Target, an Lsr2-like DNA bridging protein or one domain of it: MARRTIELLTDDLDGSDGDGVATVTFALQGTTWEIDLSPENAAQLDQLLQPYMDAGRRVKQPRRRRSGSL

Starting design, a 91-residue minibinder: SPGELADFMERLGFRRAAEAKRRMDRAAEEALRTGDVEPARRAFEEVLRAAREKAERNPRMRKAARLMGLLAELHLEFDLGKVREAKRRQQ

Predicted starting complex, target first:
Amino acid sequence: MARRTIELLTDDLDGSDGDGVATVTFALQGTTWEIDLSPENAAQLDQLLQPYMDAGRRVKQPRRRRSGSL
Amino acid sequence: SPGELADFMERLGFRRAAEAKRRMDRAAEEALRTGDVEPARRAFEEVLRAAREKAERNPRMRKAARLMGLLAELHLEFDLGKVREAKRRQQ
């Protein structure tokens, strides 16, 4: 008999579990980071970065093309 | 630049880093008047040290400590850029 497992992400900053924790990707100084964040912590990070985004300009990330779209 | 990062640090359990970050903010604001950026750089080093020490005692906080350091560094560089811009406009 198969069991169904639902994987819940844990917020990497405070250890909380909950609906809506998702992986966020950002780049700084040429390094790309991934971090799992609750909606609240993701919103806070966005607010913290907003002045830098307002002062800068968006640069589209190069897309890696492999043997076709996946 | 508001104190949102220091408040975030404190909420996440980085109280000593938050205190150092607030000192960094004050030093950067003073640097706009004096041109002396070294107090802000020293406070930034205190932020990094405090975050690192927290993570050493609490390995689950390593990602958080690293993010706090990156955000503080970004904030420092932004503030020092403002100091350089202010000096250019005076000349």

The site on the target combined helix residues (N41, Q44, L45, Q47, L48, Y52, A55), strand residues (F26, L28, W33, I35) and loop residues (D12, L13, Q29). The binder met this largely hydrophobic surface with its helices 1 and 4. All structures and outcomes here were computed, and none was measured. Mutations always refer to the binder, and each trial was compared with the template, the best design up to that point.

## Trial 1: positions 8, 57 and 70

F8→W + R57→E + L70→A was predicted to improve binding. In helix 1, F8 had rested on target L13, Q44 and L48. The larger indole kept these partners, reached L45 and N41, and hydrogen-bonded to N41, which phenylalanine's ring cannot do. Binder R11 moved its hydrogen bond from target N41 to Q44.

In helix 4, A70 still touched target L28 and W33, and binder L67 gained contact with W33. Position 57, in helix 3, had no steady contact. The contributions could not be separated, and all three mutations entered the template.

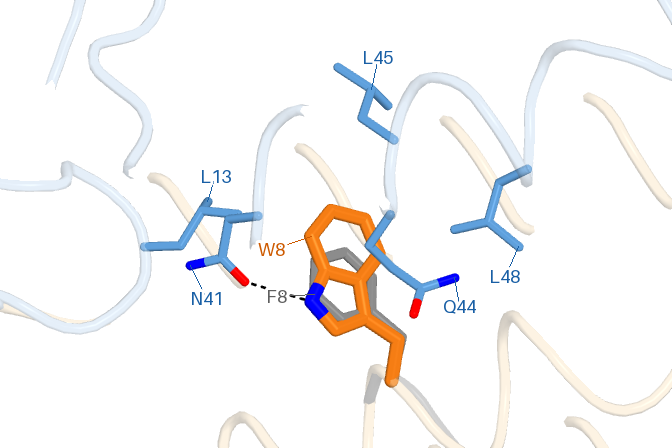
F8→W beside target L13, N41, Q44, L45 and L48, with the old side chain gray, the new one orange and the target's residues blue. In every panel, a dashed line is a polar contact in that particular model; the text goes by what most predictions agree on, which may be fewer bonds.

## Trial 2: positions 8, 70 and 71

W8→R + A70→N + L71→H underperformed badly in silico. No reliable pose emerged, so the new contacts were unknown. Charged or polar groups had replaced side chains lying against target L13, L28, W33, L45 and L48, and would probably be costly to bury there.

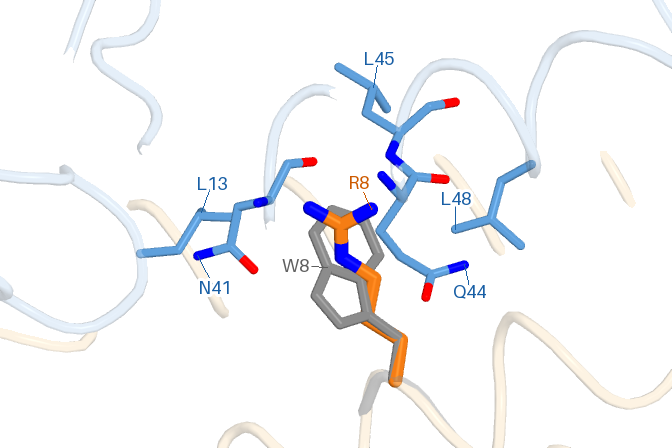
W8→R, laid onto the template's pose, near target L13, N41, L45 and L48.

## Trial 3: positions 8, 66 and 73

Predicted affinity was far lower for W8→S + R66→Q + E73→S, and the binder could not be placed with confidence. Serine is too small to cover the tryptophan's patch, a plausible cause. However, R66 had lain against target W33 and E73 against target Q29, so those changes may also have mattered.

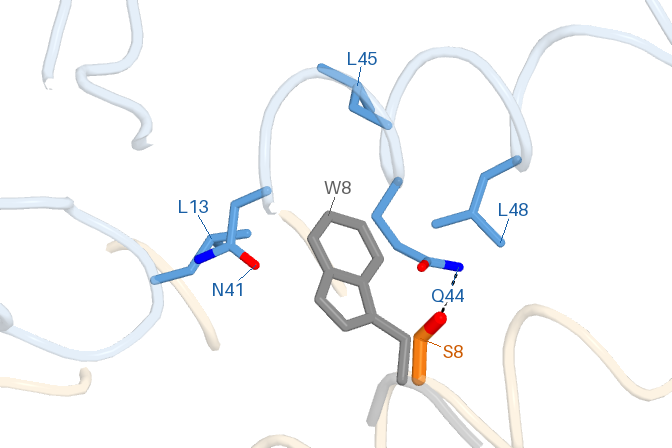
W8→S with target L13, N41, Q44, L45 and L48.

## Trial 4: positions 23, 61 and 70

R23→E + M61→L + A70→L was expected to hurt binding. Position 23, in helix 2, stayed clear of the target, and L61 only grazed target L13. The restored leucine touched target L28 and W33 as alanine had, but binder L67 lost its contact with W33. Bulk at 70 may therefore have kept its neighbour from settling on the strands.

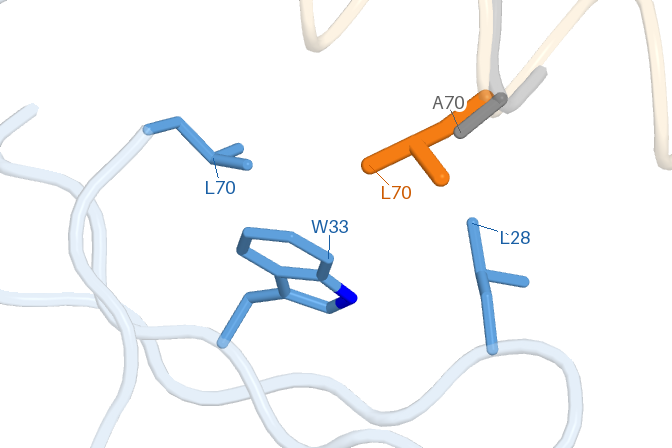
A70→L with target L28 and W33.

## Trial 5: positions 4, 73 and 74

E4→K + E73→S + L74→P was predicted to impair binding severely. Contacts faded at every mutated position: 4 with target L48, 73 with target Q29, and 74 with target L28 and Y52. Proline lacks the backbone NH needed within a helix, so it may have distorted helix 4 as well as removing leucine's packing.

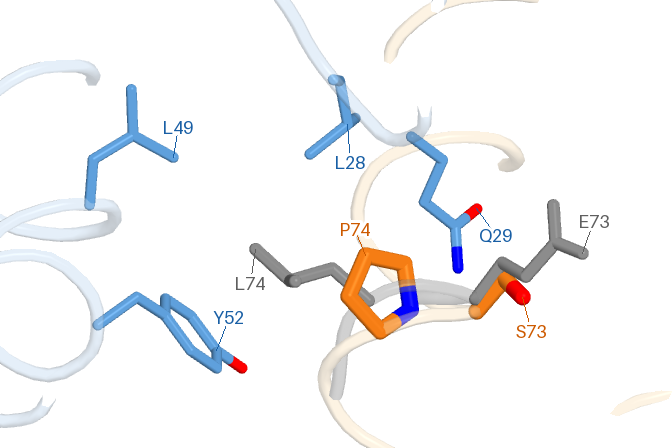
L74→P and E73→S near target L28, Q29 and Y52.

## Trial 6: positions 4, 21 and 63

E4→M + K21→Y + K63→M outperformed the template in silico. M4 kept the contact with target L48 and added Q47. M63 gave up lysine's salt bridge to target D12 and lay against target W33 and I35. Flexible, nonpolar methionine plausibly suited both surfaces, while Y21 made no steady contact. All three mutations were carried forward.

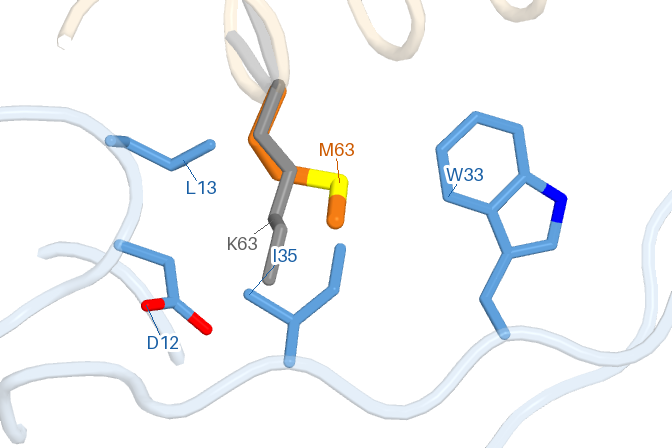
K63→M with target D12, L13, W33 and I35.

## Trial 7: positions 5, 64 and 70

With L5→Y + A64→S + A70→M, predicted affinity fell sharply. Y5 stayed on target L48, S64 added a hydrogen bond to the backbone of target L13, and M70 reached target L28 as well as W33. Yet binder L67 again lost W33. Crowding at 70 was one possible explanation, although the tyrosine or a partly buried serine hydroxyl could also have been costly.

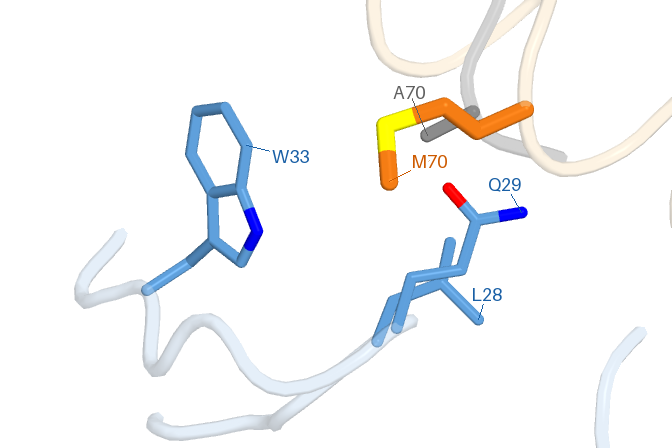
A70→M with target L28, Q29 and W33.

## Trial 8: positions 57, 67 and 68

E57→R + L67→V + M68→N fell far behind the template in silico. The shorter valine retained target L13 and W33 but no longer reached F26, and binder W8 lost its hydrogen bond to target N41. Positions 57 and 68 had no steady contact. An underfilled pocket at 67 seemed likely, though asparagine and valine are also both poorer helix formers than the residues they replaced.

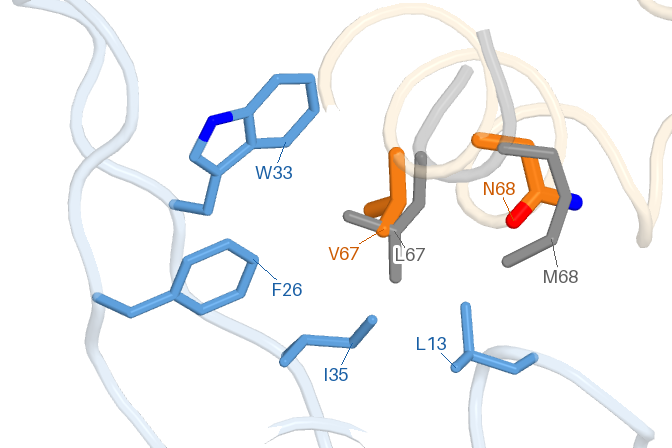
L67→V and M68→N near target L13, F26, W33 and I35.

## Trial 9: positions 5, 60 and 63

L5→K + R60→S + M63→A was expected to hurt considerably. K5 kept target L48 and gained a hydrogen bond to target Y52, while position 60 remained only marginally in touch with target D12. A63 fell short of target W33 and I35, and binder L67 lost W33 too. The missing cover over the strands may have outweighed the new bond.

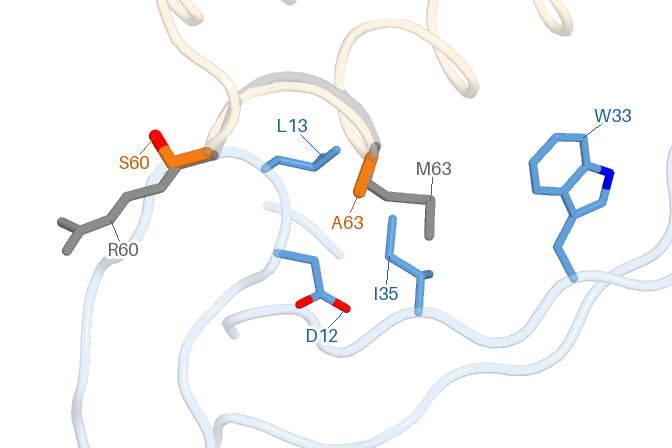
M63→A and R60→S near target D12, L13, W33 and I35.

## Trial 10: positions 5, 70 and 73

For L5→Y + A70→I + E73→R, predicted affinity was much lower. Y5 remained on target L48, and R73 had no steady contact. Like leucine and methionine before it, I70 touched target L28 and W33 while binder L67 lost W33. This again suggested crowding, but L5→Y was shared with trial 7 and remained a competing explanation.

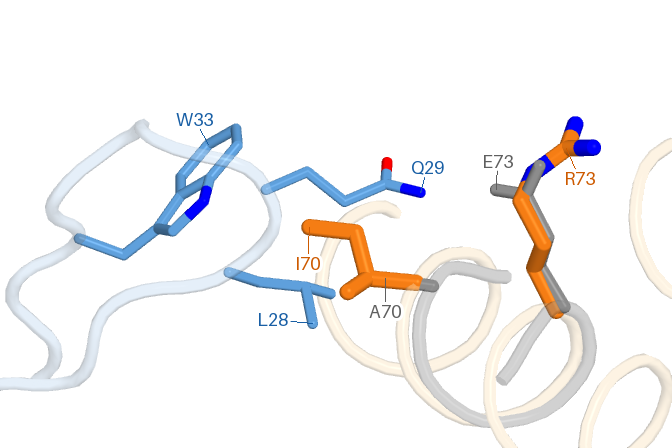
A70→I and E73→R near target L28, Q29 and W33.

## Trial 11: positions 4, 63 and 80

M4→L + M63→K + L80→K left predicted binding essentially unchanged, and the template was kept. L4 held target Q47 but lost L48, and position 80 had no steady contact. K63 traded target W33 for the salt bridge with D12 while keeping I35. Either long side chain thus appeared workable at 63, which cautioned against crediting the gain in trial 6 to M63 alone.

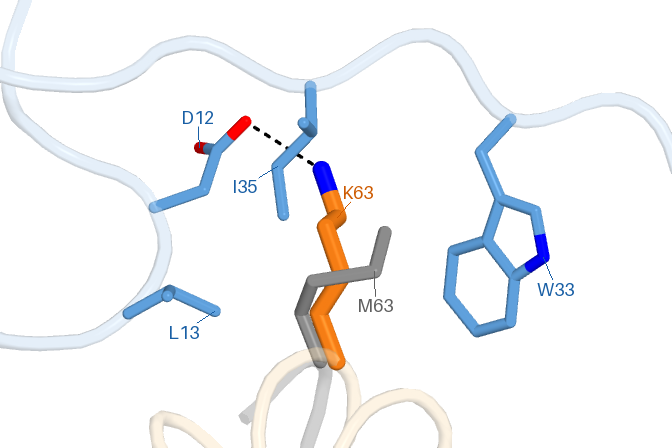
M63→K with target D12, L13, W33 and I35.

## Trial 12: positions 63, 64 and 67

M63→I + A64→E + L67→F was predicted to impair binding greatly. Without a dependable pose, any explanation rested on the old contacts. Glutamate would bring a charge against target L13, near the acidic D12, and a rigid phenyl ring might not fit leucine's place among target L13, F26 and W33.

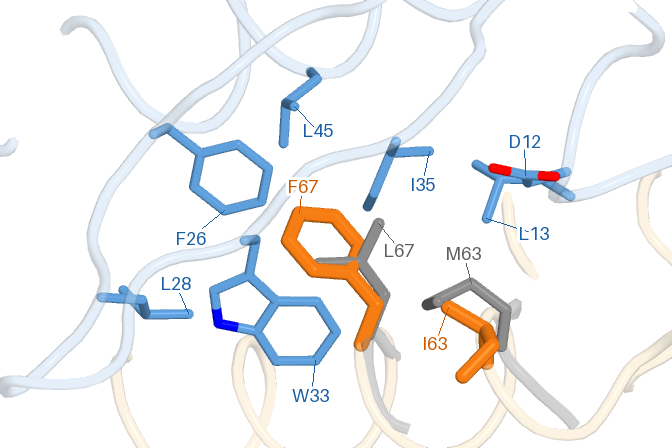
L67→F and M63→I, laid onto the template's pose, near target L13, F26, W33 and I35.

## Trial 13: positions 67, 70 and 74

L67→M + A70→D + L74→A underperformed by a wide margin in silico. M67 kept leucine's partners and extended to target I35 and L45. However, D70 set a carboxylate against target W33, and A74 left target Y52 for L28 and Q29. Those two changes probably cost more than any benefit from the methionine's reach.

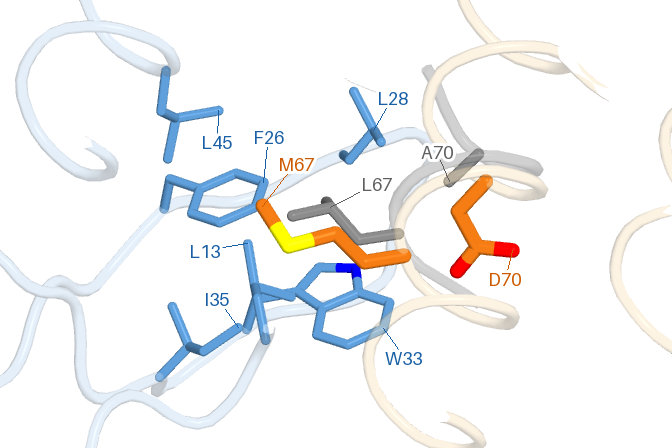
L67→M and A70→D near target F26, W33, I35 and L45.

## Trial 14: positions 4, 8 and 63

Predicted affinity was lower with M4→E + W8→F + M63→K, all returns to starting residues. E4 only brushed target Q44, Q47 and L48. F8 lost target L45 and N41, and binder R11 took over the hydrogen bond to N41. K63 regained its salt bridge to target D12 but left W33 and I35. Since lysine had been tolerated in trial 11, the helix 1 changes were the likelier cause.

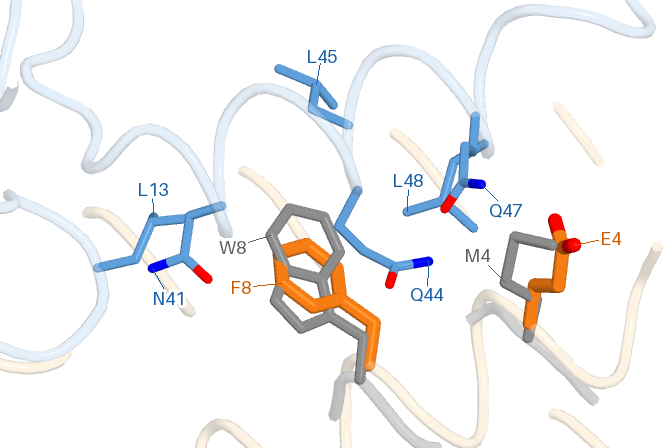
W8→F and M4→E near target N41, L45, Q47 and L48.

## Trial 15: positions 73, 75 and 77

E73→R + H75→R + E77→D was expected to help binding. D77 hydrogen-bonded to target Q29, which the longer glutamate had hardly met, and binder L74 also came against Q29. R73 only skimmed that residue, while R75 gave up histidine's hydrogen bond to target Y52. A closer fit at the Q29 loop may have explained the gain, though no mutation was tested alone. All three joined the template.

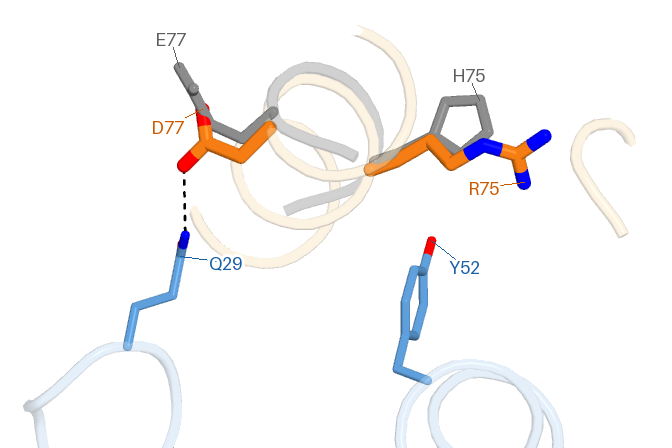
H75→R and E77→D with target Q29 and Y52.

## Trial 16: positions 64, 74 and 78

A64→Y + L74→V + F78→H performed far worse in silico and yielded no trustworthy pose. Tyrosine may have been too large for alanine's place against target L13. The shorter valine and more polar histidine would probably also have weakened the packing of L74 and F78 around target Y52.

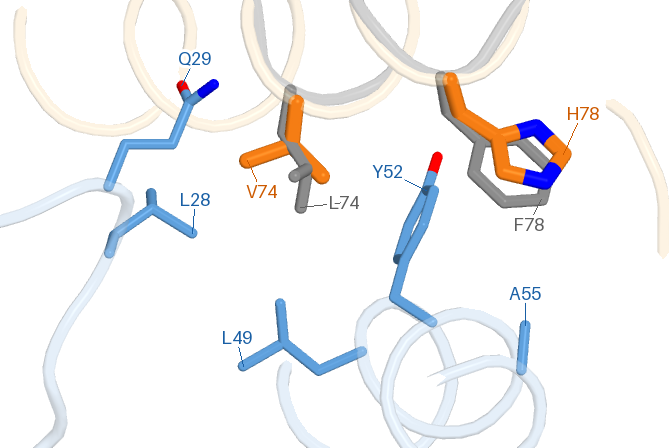
L74→V and F78→H, laid onto the template's pose, near target Q29, Y52 and A55.

## The final design

The best design came from trial 15 and combined the mutations of trials 1, 6 and 15. It had a confidently modelled interface and was predicted to bind far better than the start.

Final sequence: SPGMLADWMERLGFRRAAEAYRRMDRAAEEALRTGDVEPARRAFEEVLRAAREKAEENPRMRMAARLMGALARLRLDFDLGKVREAKRRQQ

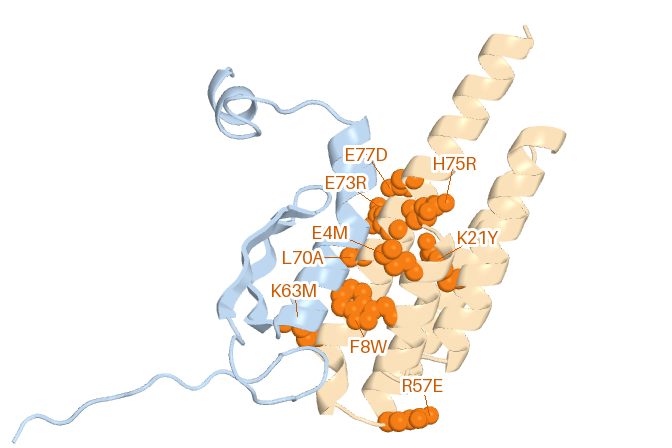
The whole final complex, with the target pale blue, the binder pale orange and the side chains that differ from the start as orange spheres.

Because mutations always came in groups, the preferences at single positions were inferences. On helix 1, the predictions favored tryptophan at 8, covering target L13, L45 and L48 and hydrogen-bonding to N41, with nonpolar residues at 4 and 5 near target Q47 and L48. On helix 4, they favored leucines at 67, 71 and 74 and phenylalanine at 78, spanning the target from F26 and W33 across L45 to Y52. They also favored alanine at 64 and 70, a long methionine or lysine at 63, and aspartate at 77 beside target Q29.

The predictions disfavored bulk or polarity at 64 and 70, shortened or polar replacements for the large hydrophobic residues, and proline within helix 4. An added hydrogen bond did not rescue designs that lost packing on target W33.